Side-chain replacements in a minibinder against nucleoid-associated protein YPO3121/y1061/YP_0808

Target sequence: MFGKGGIGNLMKQAQQMQEKMQQMQEEVAKLEVTGESGAGLVKVTINGAHNCRRVEIDPSLLVEDDKEMLEDLIAAALNDAARRIDETQKEKMASVSNGMQLPPGFKMPF

Starting binder, 73 residues: SALEEIAEDIEIVKAYIRYLQRKFPANKLIAKAAADFTIALLQRHARERGLRVDATFDENDVVTMTVKPEGAN

Predicted structure:
Amino acid sequence: MFGKGGIGNLMKQAQQMQEKMQQMQEEVAKLEVTGESGAGLVKVTINGAHNCRRVEIDPSLLVEDDKEMLEDLIAAALNDAARRIDETQKEKMASVSNGMQLPPGFKMPF
Amino acid sequence: SALEEIAEDIEIVKAYIRYLQRKFPANKLIAKAAADFTIALLQRHARERGLRVDATFDENDVVTMTVKPEGAN
């Protein structure tokens, strides 16, 4: 699809940028981050597709009689991992524009 | 006229923004970023012809765009 005059070049640039953003997001889906809680006693590794790859629990927590504390630490590590993957996605998406000529006044929303 | 041409371009960009929103229903960040980039390209294109395009999104993510001579009240 192309338009008259300069709109065809505009739409090509728009599509190329959208494709780069989508490609970067697909690459981020494969990235892994590790969230932590309890000063590292629990670590949870997830990827950008929200798959949990690994849970690591310090053995000292396995001899405790506090099931609720362990459950809370696991949840906290998961929430930390979720924050880290969000930050990683934003950083990767922001980098898409670094080598491009952006129109005046445009700023990546993240 | 340049104004008529930009008005036609506005309709093309609006259609593309709707396409982006349908393509990325769960990823509003990409849909919005790509839409904003496209709007900025159109605004630059219009400015080269002495025209200003203003764009706003409502609470339902529907875009409204207007065109007028740059510097007009």
């Amino acid at each position: 699809m192309f338009g008259k005059g300069g709109i065809g070049n505009l739409m090509k640039q728009a599509q190329q940028m959208q494709e780069k953003m989508q490609q970067m997001q697909e690459e981020v889906a494969k990235l892994e981050v590790t969230g932590e809680s309890g000063a590292g006693l629990v670590k949870v590794t997830i990827n950008g597709a929200h798959n949990c790859r690994r849970v690591e629990i310090d053995p000292s927590l396995l001899v405790e009689d506090d099931k609720e504390m362990l459950e809370d630490l696991i949840a906290a590590a998961l929430n930390d991992a979720a924050r880290r993957i969000d930050e990683t996605q934003k950083e990767k998406m922001a980098s898409v524009s670094n080598g491009m000529q952006l129109p005046p006044g445009f700023k990546m929303p993240f | 006229s340049a104004l008529e041409e930009i008005a036609e371009d506005i309709e093309i960009v609006k259609a593309y923004i709707r396409y982006l929103q349908r393509k990325f229903p769960a990823n509003k960040l990409i849909a919005k970023a790509a839409a904003d980039f496209t709007i900025a390209l159109l605004q630059r294109h219009a400015r080269e012809r002495g025209l200003r395009v203003d764009a706003t999104f409502d609470e339902n993510d529907v875009v409204t765009m207007t065109v007028k001579p740059e510097g007009a009240n």

The site on YPO3121 combined a helix rich in methionine and glutamine (I7 to Q25), a second helix around M93, and a loop carrying P103, F106, P109 and F110. The binder's first helix lay along the first target helix, while its second reached both that helix and the loop. All structures were computed, as was every verdict on whether binding rose, fell or held; nothing was measured.

Design 1 made the replacements A33I and D36E, and predicted binding was essentially unchanged. Isoleucine added target M108 to alanine's contacts with M21 and P109, while glutamate nearly lost target F106. The starting sequence remained the working design.

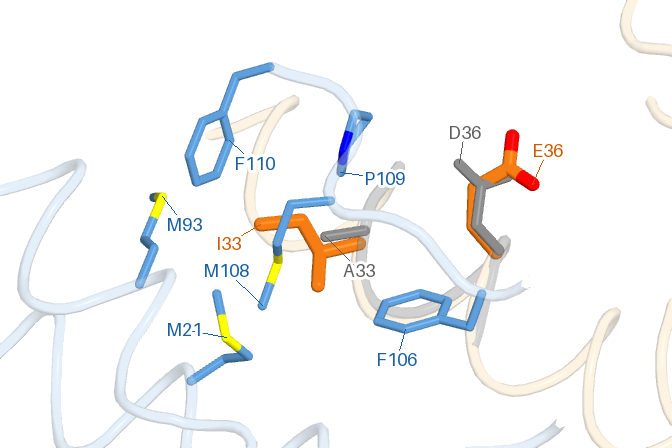
A33I and D36E near target M21, F106, M108 and P109, with old side chains gray, new ones orange and target residues blue. Only one of the repeated predictions is pictured each time, with dashes for its possible hydrogen bonds; some don't hold up in repeat predictions, and the text doesn't count them.

Design 2 carried I12R, L29K and L41Q, and predicted affinity fell sharply. Position 12 lost target M11, and position 29 lost target F110. Glutamine hydrogen-bonded to target Q13 but gave up A14 and P103. Putting polar groups against these nonpolar surfaces probably caused the loss.

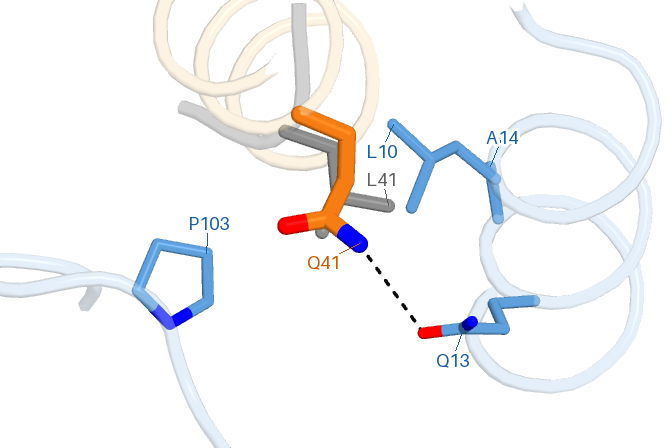
L41Q with target L10, Q13, A14 and P103.

D9E, A34L and V62E, in design 3, were together predicted to be harmless. In the binder's second helix, L34 reached target M17 and M21 as well as Q18, but other contacts disappeared, including binder N27's hydrogen bond to target Q25. Position 9 still met target I7, and strand position 62 lay outside the interface. None was kept.

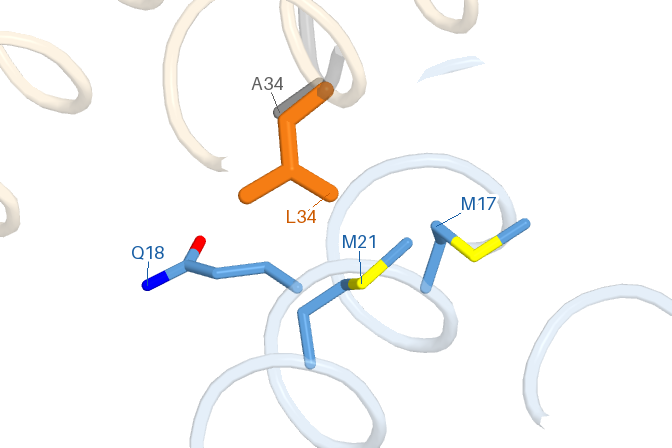
A34L with target M17, Q18 and M21.

With Y16L, L41I and R44F, design 4 had much weaker predicted binding. The smaller L16 kept target M11 but lost A14 and Q15, and I41 traded target Q13, A14 and P103 for F106. The binder shifted, and F44's new contacts with the target loop apparently could not compensate for a poorer grip on the helix.

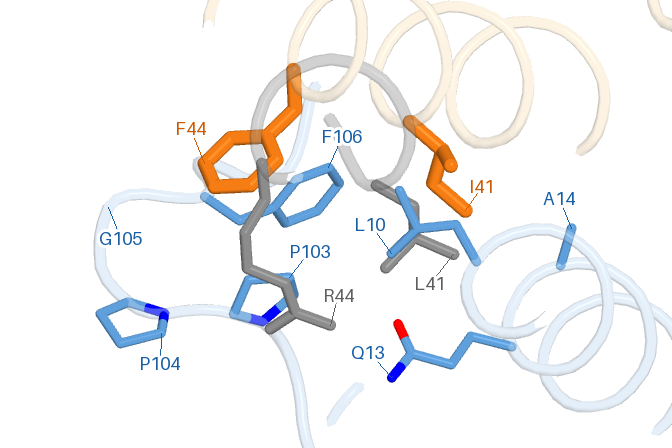
L41I and R44F near target L10, A14, P103 and F106.

Design 5 combined V13E, L29I and A33V, which greatly reduced predicted binding. I29 added target M93 and V33 added target M108, yet the binder lost contacts with target L10, M11 and Q15. Binder V13 had grazed target L10 and M11, so a charge there may have unsettled that end of the interface.

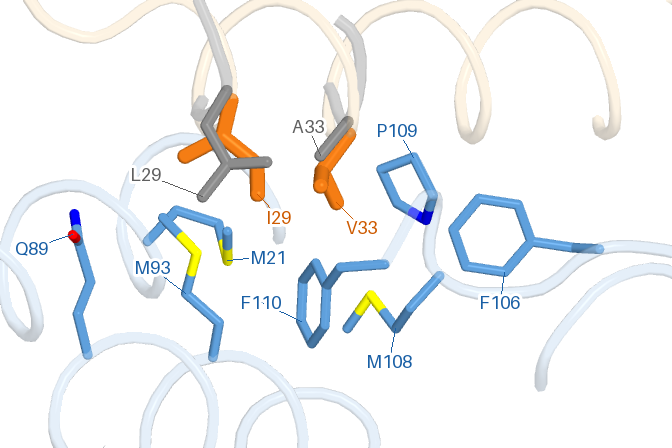
A33V and L29I near target M21, M93, M108 and F110.

Predicted affinity fell with N27H and I30E in design 6. Histidine preserved the hydrogen bond to target Q25. Glutamate kept target M21 but lost isoleucine's contacts with Q25 and M93, suggesting that a carboxylate was poorly suited to the space between two methionines.

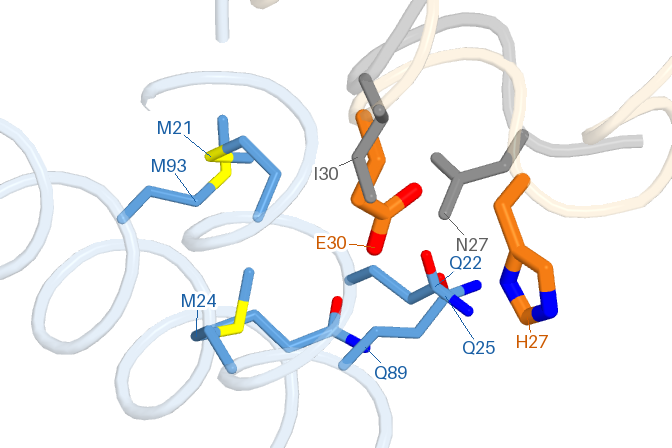
I30E and N27H near target M21, Q25 and M93.

A33Y and L42I, in design 7, were predicted to be harmful. Tyrosine extended position 33's reach to target M93, M108 and F110, and position 42 stayed on target L10. However, binder N27, A34 and D36 lost their partners, so the ring may have gained its surface at its neighbors' expense.

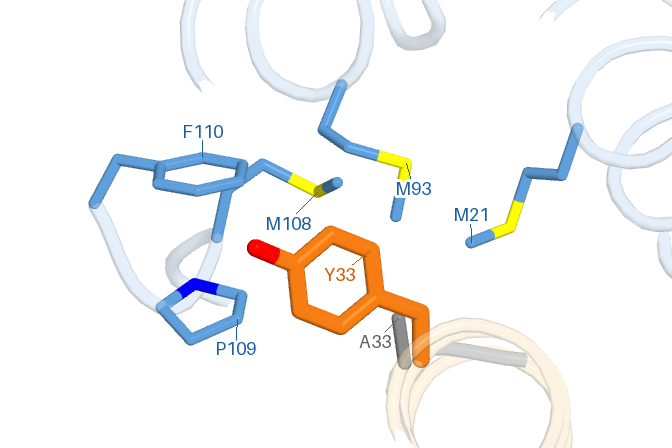
A33Y with target M21, M93, M108, P109 and F110.

Design 8 introduced Y16V, A33L and R44F, and predicted binding was weaker. Valine retained only target M11 of tyrosine's partners. L33 reached target M93 and F110, F44 lay against the target loop, and the binder moved. As in design 4, shrinking Y16 came together with R44F, so their effects could not be separated.

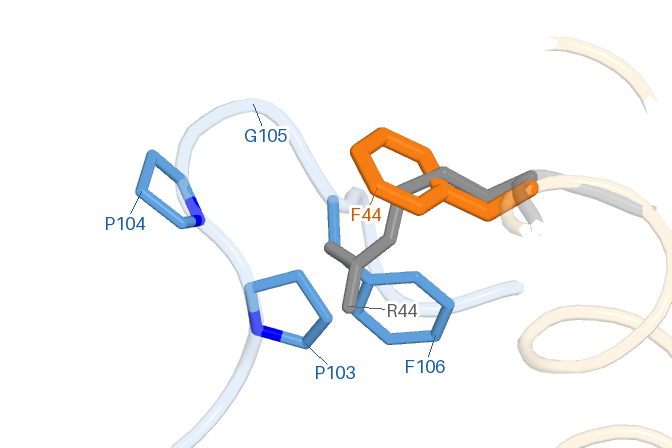
R44F near target P103, G105 and F106, with the old binder superimposed on the new pose.

Design 9 made K23L and F37Y, and predicted binding improved. Lysine in the binder's first helix had only brushed target Q18 and Q22, whereas leucine rested against both, plausibly on their methylene groups. Tyrosine kept phenylalanine's bridge from target A14 and M17 to P103 and F106. Binder Y16 also gained hydrogen bonds to target Q18 and the A14 backbone. This became the working design.

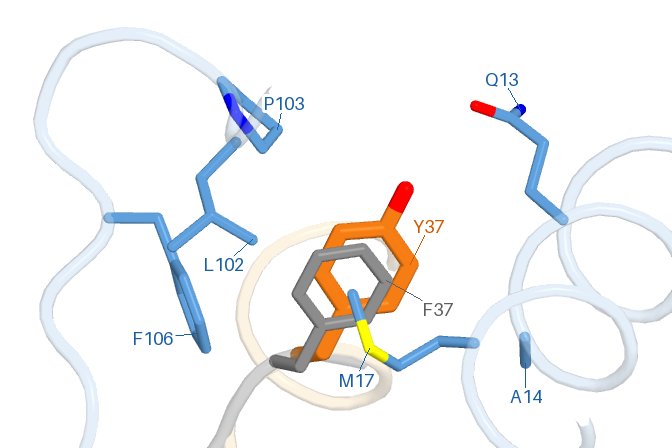
F37Y near target A14, M17, P103 and F106.

L23K, D36N and Y37F reduced predicted binding in design 10. Positions 36 and 37 kept their partners, but lysine drew away from the target glutamines, the binder shifted, and its Y16 lost both new hydrogen bonds.

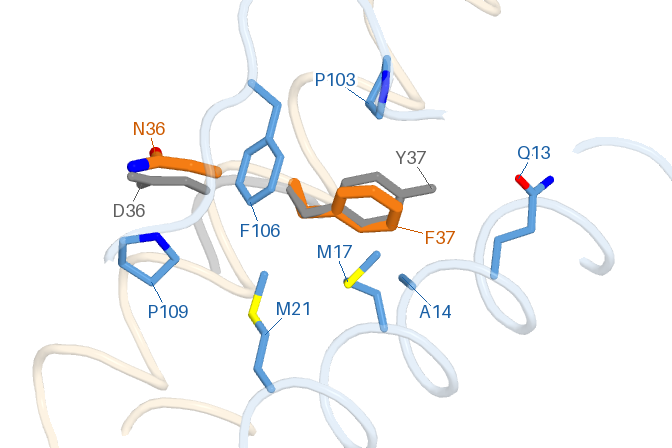
Y37F and D36N near target A14, M17, P103 and F106.

Design 11 paired L23K with K32R, and predicted affinity fell. Lysine again hardly reached target Q18, and binder Y16 again lost its hydrogen bonds, this time with Y37 still present. That pointed toward the value of L23, although arginine also lost position 32's contact with target P109.

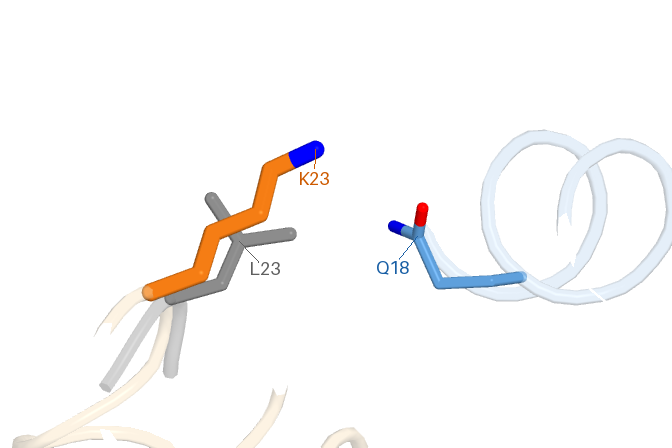
L23K beside target Q18, with the old binder superimposed on the new pose.

With A34L, R44E and H45L in design 12, predicted affinity rose. L34 filled out against target M17, Q18 and M21, where alanine had made only glancing contact. E44 met target P104, L45 took histidine's place against target G6, and binder Y37 gained a hydrogen bond to the target Q101 backbone. Better filling at position 34 was a plausible contributor, but A34L had brought no net gain in design 3. All three replacements entered the working design.

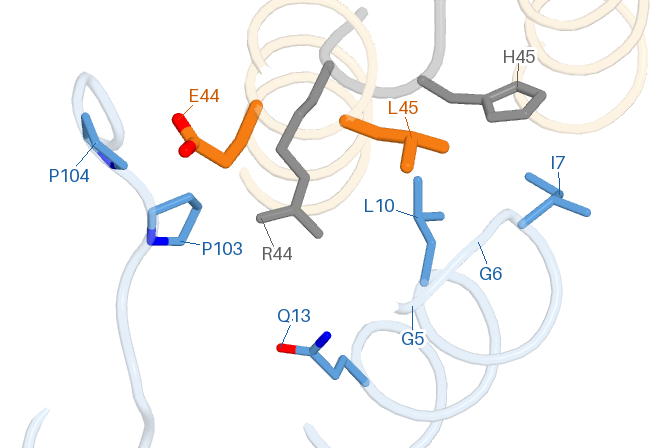
H45L and R44E near target G6, L10, Q13 and P104.

Design 13 carried F24L, Y37L and E44I, and predicted binding was far weaker. In the binder's loop, position 24 lost target Q25. L37 lost target L102 and had no hydroxyl for the Q101 backbone, while position 44 moved from target P104 to P103. The leucines probably covered less than the rings had.

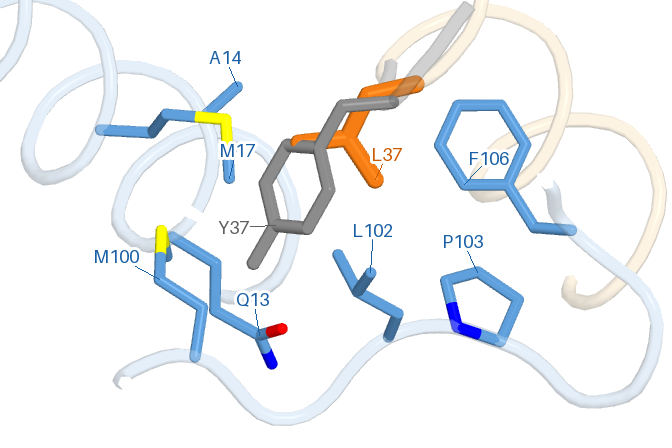
Y37L near target A14, M17, L102, P103 and F106.

L20H, E44Y and L45N, in design 14, were predicted to be very harmful. Histidine stayed on target Q18, and Y44 and N45 hydrogen-bonded to the target backbone at P104 and G6, respectively. Meanwhile, binder L29 lost target P109 and F110, and binder I30 lost target M93. Those nonpolar contacts may have been worth more than the new bonds.

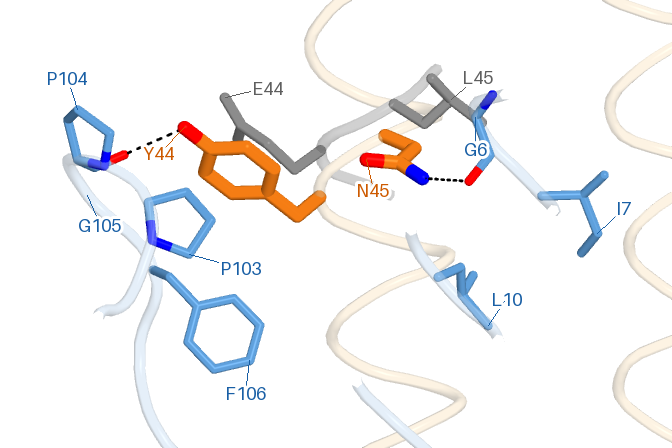
E44Y and L45N near target G6, P103, P104 and F106.

Design 15 made L3E, Y37F and L45R, leaving predicted binding about the same. Position 3 was away from the interface, and arginine still met target G6. Phenylalanine kept all of tyrosine's ring contacts, which suggested that the hydrogen bond to target Q101 was dispensable here. Design 12 remained the working design.

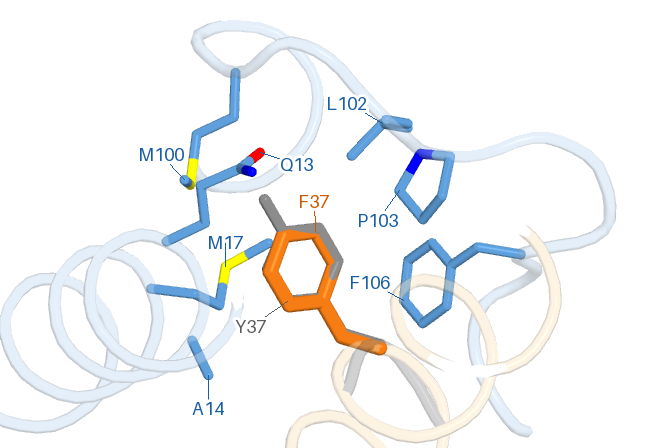
Y37F near target A14, M17, L102, P103 and F106.

Predicted affinity held roughly steady with L34I and L41F in design 16. I34 met the same target residues as leucine, and F41 kept target L10, Q13 and P103 while losing A14. Both sites seemed to accept another sizable hydrophobic residue, but neither replacement was carried forward.

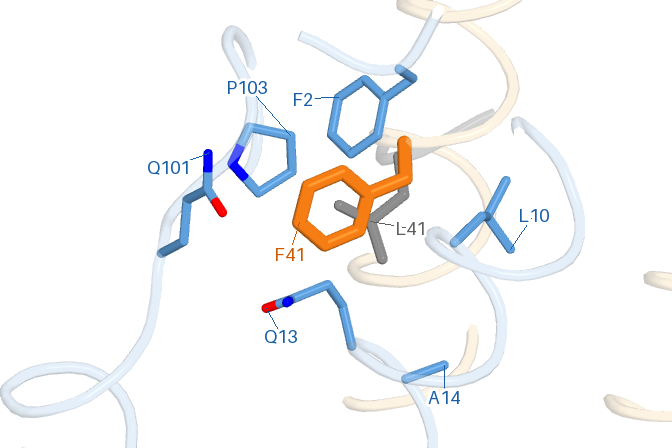
L41F near target L10, Q13, A14 and P103.

Design 17 combined L23N and A40W, and predicted binding was greatly reduced. Asparagine lost target Q18. Tryptophan met only the partners alanine already had, target P103 and F106, and the binder's hydrogen bonds to target Q89 and Q101 disappeared. Losing the leucine, crowding the loop, or both could have been responsible.

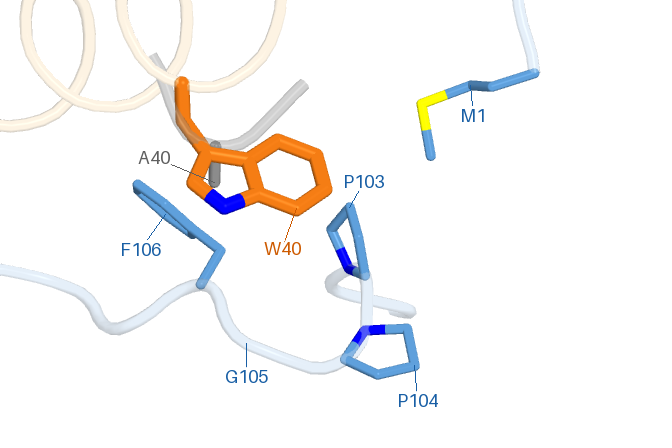
A40W near target P103, P104, G105 and F106.

With Y16Q, L41H and E44Y in design 18, predicted affinity fell steeply. Q16 kept target M11 and the hydrogen bond to Q18 but lost A14 and Q15. H41 lost target Q13 and A14, while position 44 stayed on target P104. The polar replacements appeared to loosen the binder's hold around target A14.

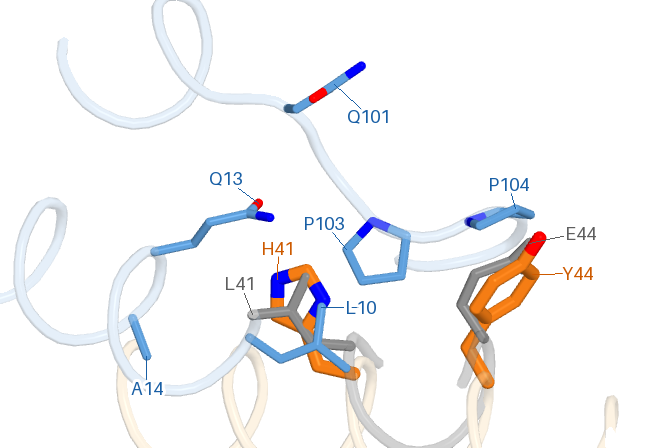
L41H and E44Y near target L10, Q13, A14, P103 and P104.

Design 19 introduced F24V, D36A and E48R, and predicted binding was weaker. A36 added target P109, and R48 reached target F2 and hydrogen-bonded to its backbone. Valine, however, scarcely reached target Q22 and Q25, and neighboring binder L23 lost target Q18, which may have outweighed the gains.

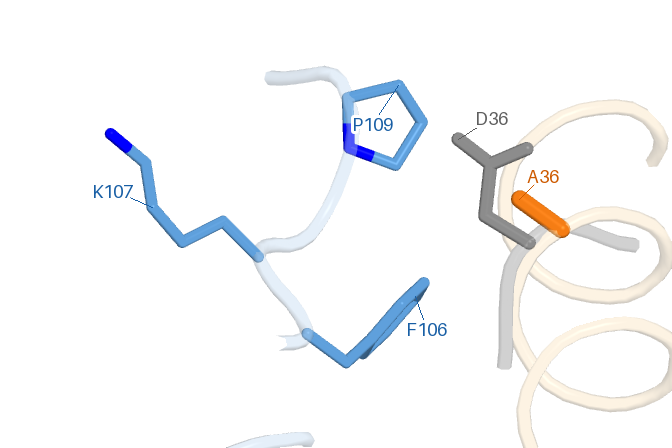
D36A with target F106, K107 and P109.

The best overall was design 12, carrying K23L, A34L, F37Y, R44E and H45L. Its predicted binding was far stronger than that of the starting binder, and its interface was modelled with confidence.

Final sequence: SALEEIAEDIEIVKAYIRYLQRLFPANKLIAKALADYTIALLQELARERGLRVDATFDENDVVTMTVKPEGAN

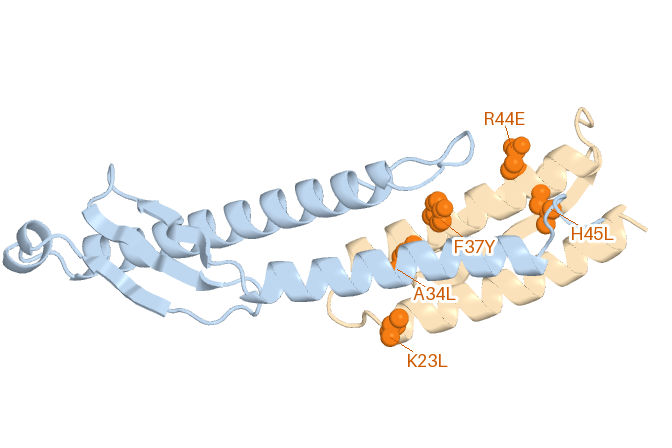
The final complex, with the target pale blue, the binder pale orange and side chains that differ from the start shown as orange spheres.

The predictions favored a largely hydrophobic face bridging the target's first helix and its loop. On the binder, that meant tyrosine at 16 over target M11 to Q18, leucine at 23 and phenylalanine at 24 against the target glutamines, and tyrosine or phenylalanine at 37 between helix and loop. They also favored nonpolar L29 and I30 near target M93, leucine or isoleucine at 34 beside target M17 and M21, and leucine or phenylalanine at 41 between target L10 and P103. Charge was tolerated toward the edge, as E44 or R45.

Predicted binding suffered in designs with polar residues at binder positions 12, 13, 20, 23, 29, 30 or 41, smaller residues in place of the rings at 16, 24 or 37, or aromatic bulk at 33, 40 or 44. Because replacements came in groups, these preferences remained inferences. Extra contacts or hydrogen bonds generally did not improve predicted binding when the existing hydrophobic fit was disturbed.